# Mutating a nanobody against an ACT domain-containing protein

The target was an ACT domain-containing protein from Pseudomonadota: MSDCASFTVARFTVLAEAYPGLLSRVLEPFAKRDLTPDRLRAQREGEYLRVEIGLDAMPVEMLHLVAGNLGQIVGVLRVEAMEGRHIRLAA

The starting binder was a 125-residue nanobody: QVQLVESGGGLVQAGGSLRLSCAASGRTFDTYYMGWFRQAPGKEREFVAAIRRSGNVMYYADSVKGRFTISRDNAKNTVYLQMNSLKPEDTAVYYCAADTDGDPFSRSGEGIAYWGQGTQVTVSS

Structure prediction before any mutation:
Amino acid sequence: MSDCASFTVARFTVLAEAYPGLLSRVLEPFAKRDLTPDRLRAQREGEYLRVEIGLDAMPVEMLHLVAGNLGQIVGVLRVEAMEGRHIRLAA
Amino acid sequence: QVQLVESGGGLVQAGGSLRLSCAASGRTFDTYYMGWFRQAPGKEREFVAAIRRSGNVMYYADSVKGRFTISRDNAKNTVYLQMNSLKPEDTAVYYCAADTDGDPFSRSGEGIAYWGQGTQVTVSS
Repeated sequence: MSDCASFTVARFTVLAEAYPGLLSRVLEPFAKRDLTPDRLRAQREGEYLRVEIGLDAMPVEMLHLVAGNLGQIVGVLRVEAMEGRHIRLAA
Repeated sequence: QVQLVESGGGLVQAGGSLRLSCAASGRTFDTYYMGWFRQAPGKEREFVAAIRRSGNVMYYADSVKGRFTISRDNAKNTVYLQMNSLKPEDTAVYYCAADTDGDPFSRSGEGIAYWGQGTQVTVSS
């Protein structure tokens, strides 16, 4: 495989029911893939929790996999994944 | 085989809004991802937004964040793109796309199984 692994600036926004285990479940798909969020913000909005997770250099091929995992978490109502500029690590 | 028909394009002034629709027919169970690409004159086709069949997972290009919203009505096999705060830079032919197992964030749409004919969006200042 060429050294053309593509990375992107990525942001995930999750709207979900607010319950004690929700945040842990949101972080699990990242941990399983050895992805450490560069930014994490969670805000309570009534009975819901809005979680934003940002990564500065996420492998592009993992973005849709993580978004899909997030969408299957109990209580998750909406997942928005945003892709930014693609970044190559080798020129 | 899936057929995709876009509608809702047109001319609008900067700051305005448009809503695009894409109706899918045929073997619609093959449409795991549906979404939108756009191509401006002299530029490569670029990804805009996509939504999974579940309807609760959406993907956006950074260039449209906060301004465009994708949604899906599975009973009608139709995907919508609500475009707000339109800018002259949004001027392009917008293409509906559908795929069974492609990467919805491919910049060029390489490997996309089904495409619509396109609808023109023109944003004047």

The site comprised a target helix, bearing Leu63, His64, Ala67 and Gly71, and a strand running through Arg78 to Glu83. The nanobody's CDR2 and adjoining framework paired with that strand through backbone hydrogen bonds, while side chains from CDR2 and CDR3 lay against the helix. Residues are numbered sequentially along each chain, not by an antibody scheme.

All structures and effects on binding were computed rather than measured, and are at best plausible estimates. Each mutant was made from the best nanobody so far, the incumbent, and compared with it.

## 1. p.Phe105Leu/p.Arg107Gly

The predicted effect of p.Phe105Leu/p.Arg107Gly on binding, judged against the incumbent, was a reduction. In CDR3, Phe105 had rested on target Leu63 and Glu83, and Arg107 on target His86. The mutant could not be placed reliably on the target. Smaller side chains may have given up packing, but neither mutation could be blamed alone.

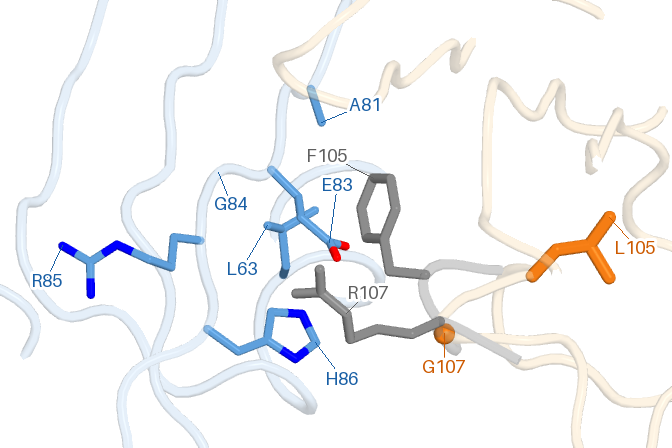
Mutant p.Phe105Leu/p.Arg107Gly is overlaid on the earlier pose, with old side chains gray, new ones orange and target residues, including Leu63, Glu83 and His86, blue. Only one of the repeated predictions is pictured each time, with dashes for its possible hydrogen bonds; the discussion ignores those that don't recur across predictions.

## 2. p.Val57Ala/p.Tyr59Ser

The modelled binding outlook for p.Val57Ala/p.Tyr59Ser was likely negative. In CDR2, Val57 had covered target Ala67 and Val79, while Tyr59 packed against target Leu63, His64, Ala67 and Ala81. No dependable complex emerged, perhaps because shortening both side chains uncovered this largely nonpolar patch.

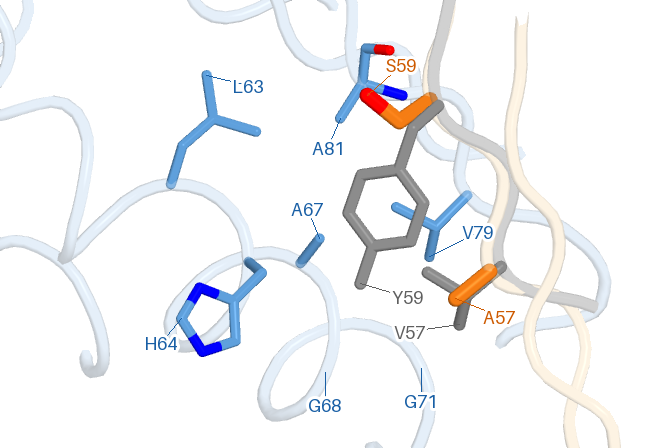
Mutant p.Val57Ala/p.Tyr59Ser is overlaid on the earlier pose near target His64, Ala67 and Val79.

## 3. p.Met58Trp

The mutation p.Met58Trp was expected to lower affinity for the target. Met58 of CDR2 had lain against target Arg78 and Glu80, its backbone bonded to those of target Val79 and Ala81. The mutant's position was uncertain; a rigid indole may have suited this surface less than flexible methionine.

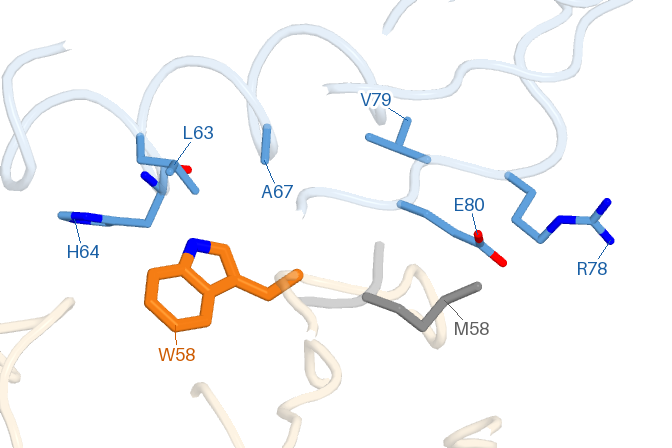
Mutant p.Met58Trp is overlaid on the earlier pose near target Arg78 and Glu80.

## 4. p.Met58Leu/p.Asp103Arg

The computed effect of p.Met58Leu/p.Asp103Arg was weaker binding. Leucine put a branch where Met58 had met target Arg78 and Glu80. Arginine reversed the charge of Asp103 in CDR3, which had only grazed target Val60 and His64. No convincing arrangement resulted, and the two effects could not be separated.

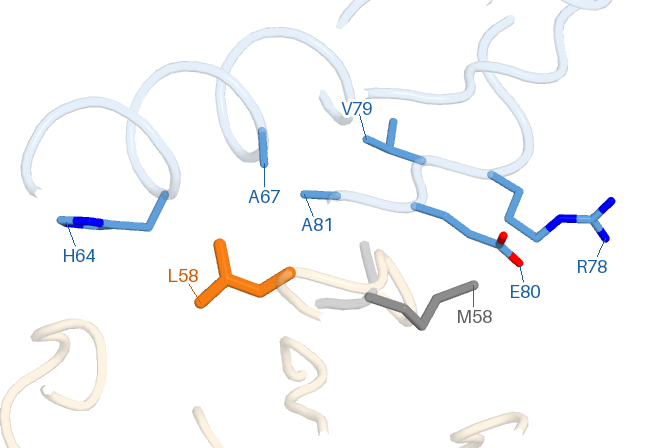
The p.Met58Leu mutation is overlaid on the earlier pose near target Arg78 and Glu80.

## 5. p.Met58Asp/p.Tyr59Trp

For p.Met58Asp/p.Tyr59Trp, the predicted binding outlook was unfavorable. The new contacts were unresolved. Aspartate may have been repelled by target Glu80, against which methionine had packed, or tryptophan may have crowded the space tyrosine had filled between the target's helix and strand.

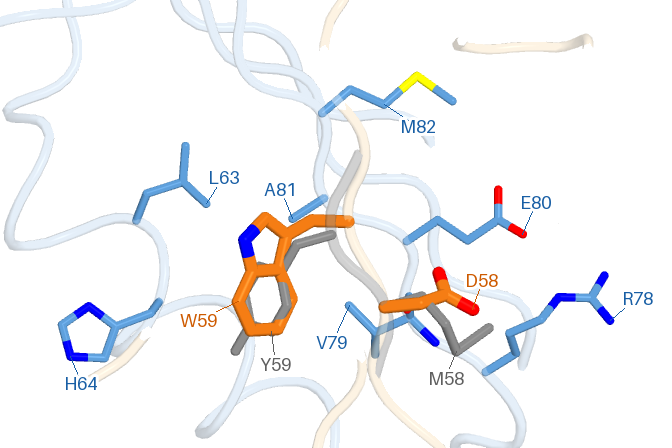
Mutant p.Met58Asp/p.Tyr59Trp is overlaid on the earlier pose near target Leu63, His64, Arg78 and Glu80.

## 6. p.Phe105Thr

Introducing p.Phe105Thr was expected to lower affinity. A small, polar side chain replaced the CDR3 ring that had touched target Leu63 and Glu83. That packing may have mattered in this incumbent, although the mutant's placement was too doubtful to show what threonine did instead.

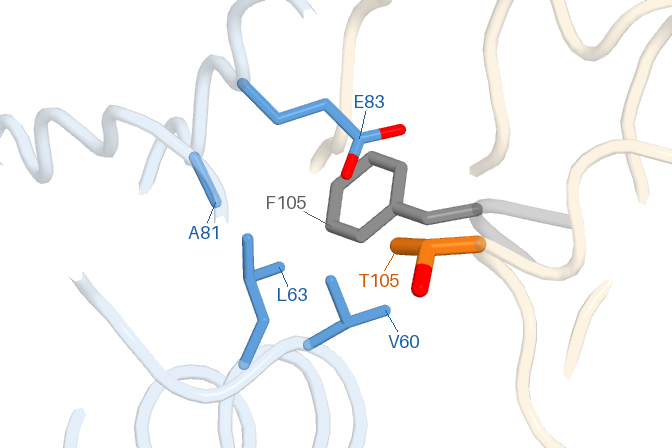
The p.Phe105Thr mutation is shown with target Val60, Leu63, Ala81 and Glu83.

## 7. p.Asn56Arg

Against the incumbent, the predicted effect of p.Asn56Arg was a reduction in binding. Asn56 of CDR2 had hydrogen-bonded to the backbone of target Gly71 and paired its own backbone with target Val79. No clear binding mode remained. Arginine can donate hydrogen bonds, but was probably too long to reproduce asparagine's geometry.

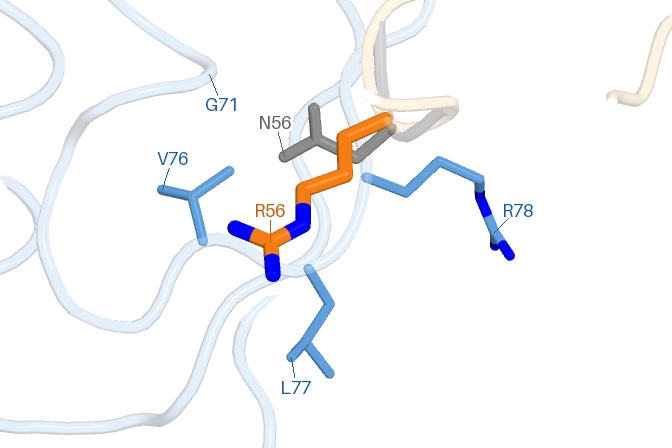
Mutant p.Asn56Arg is overlaid on the earlier pose near target Gly71 and Arg78.

## 8. p.Tyr33Leu/p.Tyr59Trp

The computed binding outlook for p.Tyr33Leu/p.Tyr59Trp was likely negative. Tyr33 of CDR1 had made no lasting contact, whereas Tyr59 had packed on the target helix and hydrogen-bonded to its backbone at His64. The complex became uncertain. Tryptophan's bulk was again a suspect, but it had not been tested alone.

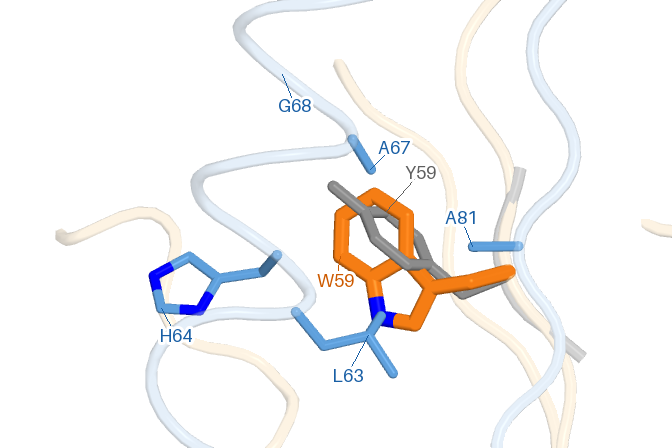
The p.Tyr59Trp mutation is shown with target Leu63, His64, Ala67 and Ala81.

## 9. p.Asn56Gly

The mutation p.Asn56Gly was expected to weaken binding. No trustworthy pose was found. Glycine had no side chain to offer target Gly71, and its flexibility may also have loosened the backbone pairing with target Val79.

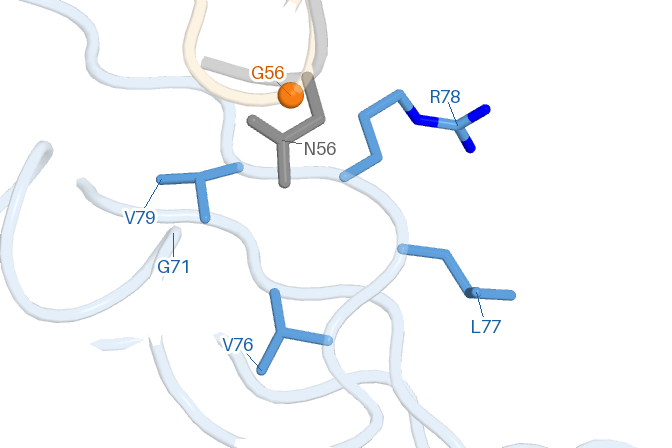
Mutant p.Asn56Gly is overlaid on the earlier pose near target Gly71 and Val79.

## 10. p.Val57Ile

The modelled effect of p.Val57Ile on binding was a reduction. Isoleucine added just one carbon to the side chain that had sat on target Ala67 and Val79, yet the nanobody no longer settled into a definite position. This suggested a close fit with little spare room.

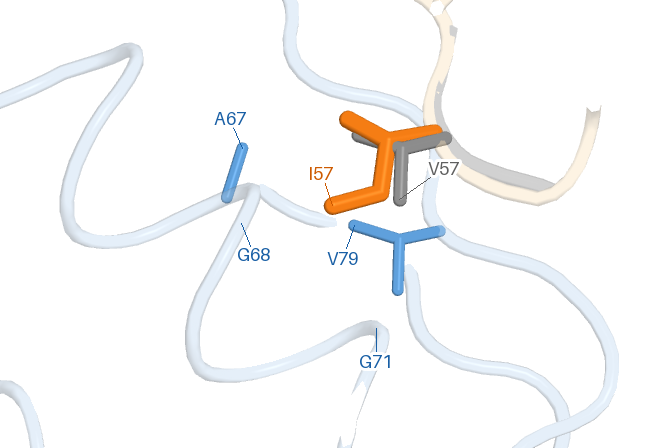
Mutant p.Val57Ile is overlaid on the earlier pose near target Ala67 and Val79.

## 11. p.Val57Gln/p.Tyr59Asn

For p.Val57Gln/p.Tyr59Asn, the predicted binding outlook was negative. Polar amides replaced two side chains that had shared the surface around target Ala67, and their contacts could not be established. Burying amides without hydrogen-bond partners is costly, which may explain the result.

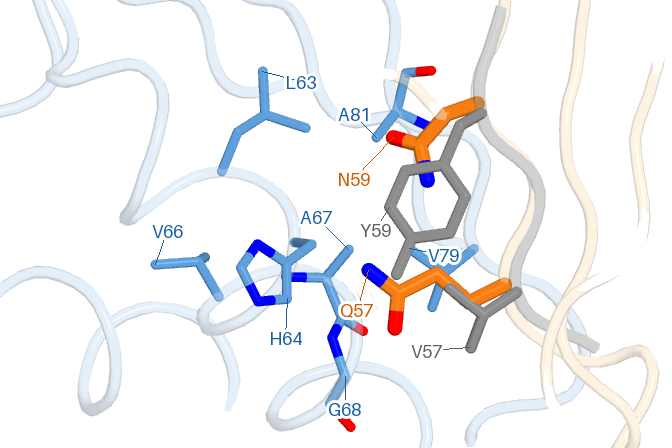
Mutant p.Val57Gln/p.Tyr59Asn is overlaid on the earlier pose near target Leu63, Ala67 and Val79.

## 12. p.Asn56Phe

Placing p.Asn56Phe in the binder was expected to lower affinity. A phenyl ring could not replace asparagine's hydrogen bond to target Gly71, and the docking was again unreliable. Long, minimal and aromatic replacements had all fared worse, suggesting a need for a compact polar group. The starting design remained the incumbent.

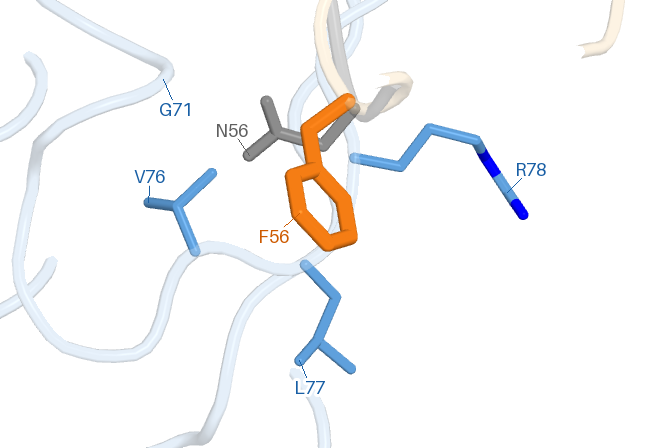
Mutant p.Asn56Phe is overlaid on the earlier pose near target Gly71 and Val76.

## 13. p.Tyr59Ile

The predicted effect of p.Tyr59Ile on binding was an improvement. Isoleucine kept the packing against target Leu63, His64, Ala67 and Ala81 but gave up tyrosine's hydrogen bond to the His64 backbone. Binder Tyr33 now bonded to that backbone instead, and binder Arg52 came against target Gly68. Binder Phe105 left target Leu63 and gained a hydrogen bond from its own backbone to target His64.

A compact hydrophobic residue may have covered the patch while letting its neighbors approach, something the serine, asparagine and tryptophan of earlier double mutants were less suited to do. This mutant became the incumbent.

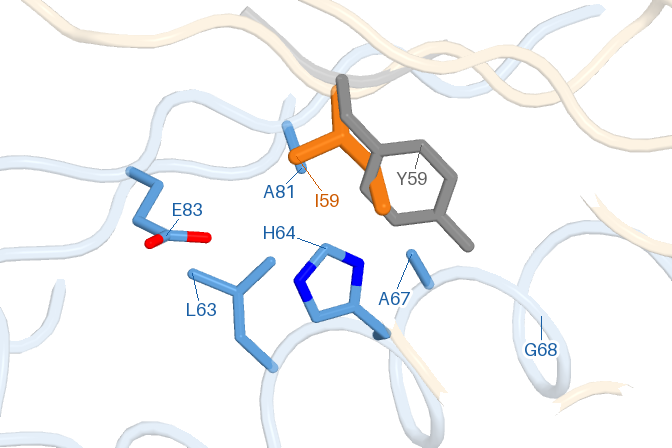
The p.Tyr59Ile mutation is shown with target Leu63, His64, Ala67 and Ala81.

## 14. p.Tyr32His

The modelled binding outlook for p.Tyr32His was likely positive. Neither tyrosine nor histidine at this CDR1 position touched the target consistently, so the contacts did not explain the gain. The mutation was carried forward with p.Tyr59Ile.

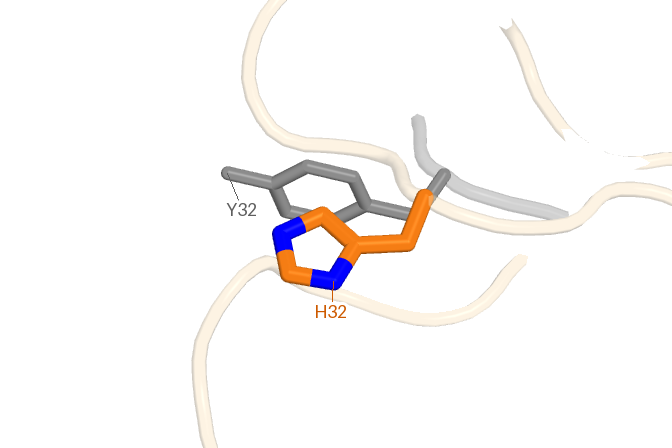
The p.Tyr32His mutation is shown with no target residue near enough to draw.

## 15. p.Phe105Thr/p.Arg107Ser

Together, p.Phe105Thr/p.Arg107Ser were expected to raise affinity greatly. In the incumbent, Phe105 had leaned on target His64; Thr105 instead packed against target Glu83 and hydrogen-bonded to it. Binder position 107 had no persistent contact before or after. Elsewhere, binder Asp103 gained packing on target His64, and binder Phe47 lost its contact with target Glu83.

A hydroxyl is a good partner for glutamate, but p.Phe105Thr alone had set the starting design back. The difference could have come from Ser107, from the mutations adopted since, or from both. The pair entered the incumbent together.

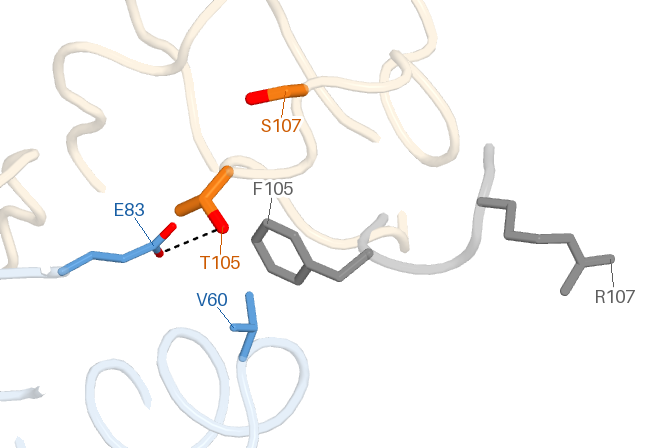
Mutant p.Phe105Thr/p.Arg107Ser is shown near target Val60 and Glu83, with the old binder overlaid on the new pose.

## 16. p.Met58Trp

The computed effect of p.Met58Trp on binding, judged against the new incumbent, was a large reduction. Tryptophan retained methionine's packing on target Arg78 and Glu80 and the backbone bonds to target Val79 and Ala81, so lost contacts did not account for it. Its poor showing in two backgrounds suggested that the bulky ring fitted less comfortably, and it was not kept.

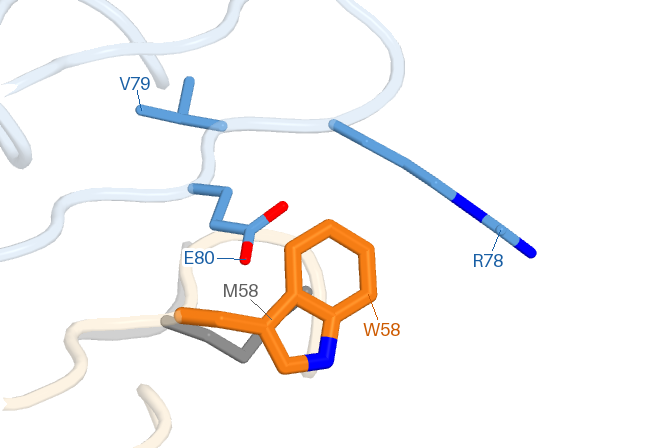
The p.Met58Trp mutation is shown with target Arg78, Val79 and Glu80.

## 17. p.Asp103Glu

The predicted binding outlook for p.Asp103Glu was likely negative. Asp103 of CDR3 had packed against target His64, whereas glutamate found no stable partner. Since the charge was unchanged, the extra length probably spoiled the fit. The incumbent stood.

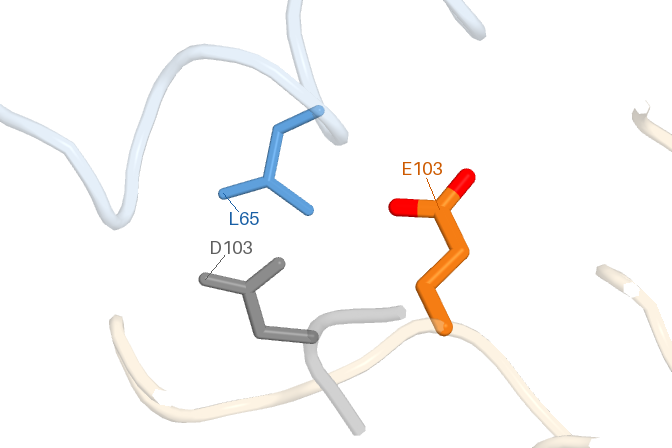
Mutant p.Asp103Glu is shown near target Leu65, with the old binder overlaid on the new pose.

## The resulting design

The best design carried p.Tyr32His/p.Tyr59Ile/p.Phe105Thr/p.Arg107Ser. Its interface was modelled with confidence, and it was predicted to bind far better than the starting nanobody.

Its sequence was: QVQLVESGGGLVQAGGSLRLSCAASGRTFDTHYMGWFRQAPGKEREFVAAIRRSGNVMIYADSVKGRFTISRDNAKNTVYLQMNSLKPEDTAVYYCAADTDGDPTSSSGEGIAYWGQGTQVTVSS

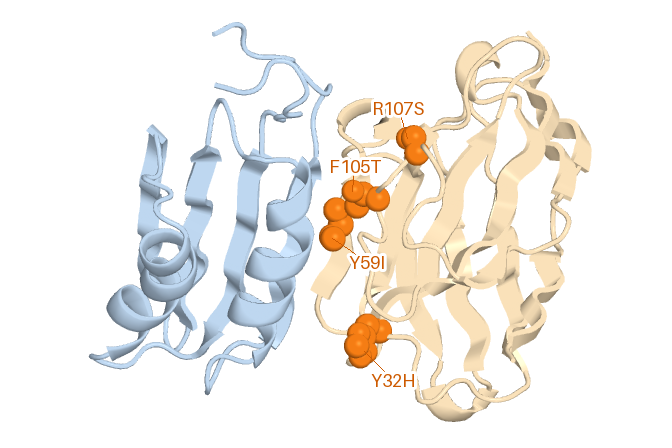
The final complex is shown with the target pale blue, the binder pale orange and side chains that differ from the start as orange spheres.

## What the target wanted from a binder

The predictions favored a binder that paired with the target strand, using the backbones of Asn56, Met58, Tyr60 and Asp62 to bond to target Val79, Ala81 and Glu83. Along this binder segment they preferred a short amide at 56 to reach target Gly71, a small nonpolar valine at 57, a flexible methionine at 58 across target Arg78 and Glu80, and a compact hydrophobic isoleucine at 59 between helix and strand.

Around that core, the favored design surrounded target His64 with binder Tyr33, Asp103 and Pro104, and set binder Arg52 against target Gly68. Binder Thr105 supplied a polar partner for target Glu83, but was favored only in the company of Ser107, Ile59 and His32.

The predictions argued against arginine, glycine or phenylalanine at binder position 56, tryptophan at 58, and even one extra carbon at 57 or 103. Small polar residues or tryptophan at 59, and leucine or aspartate at 58, also appeared best avoided, although that evidence came only from double mutants.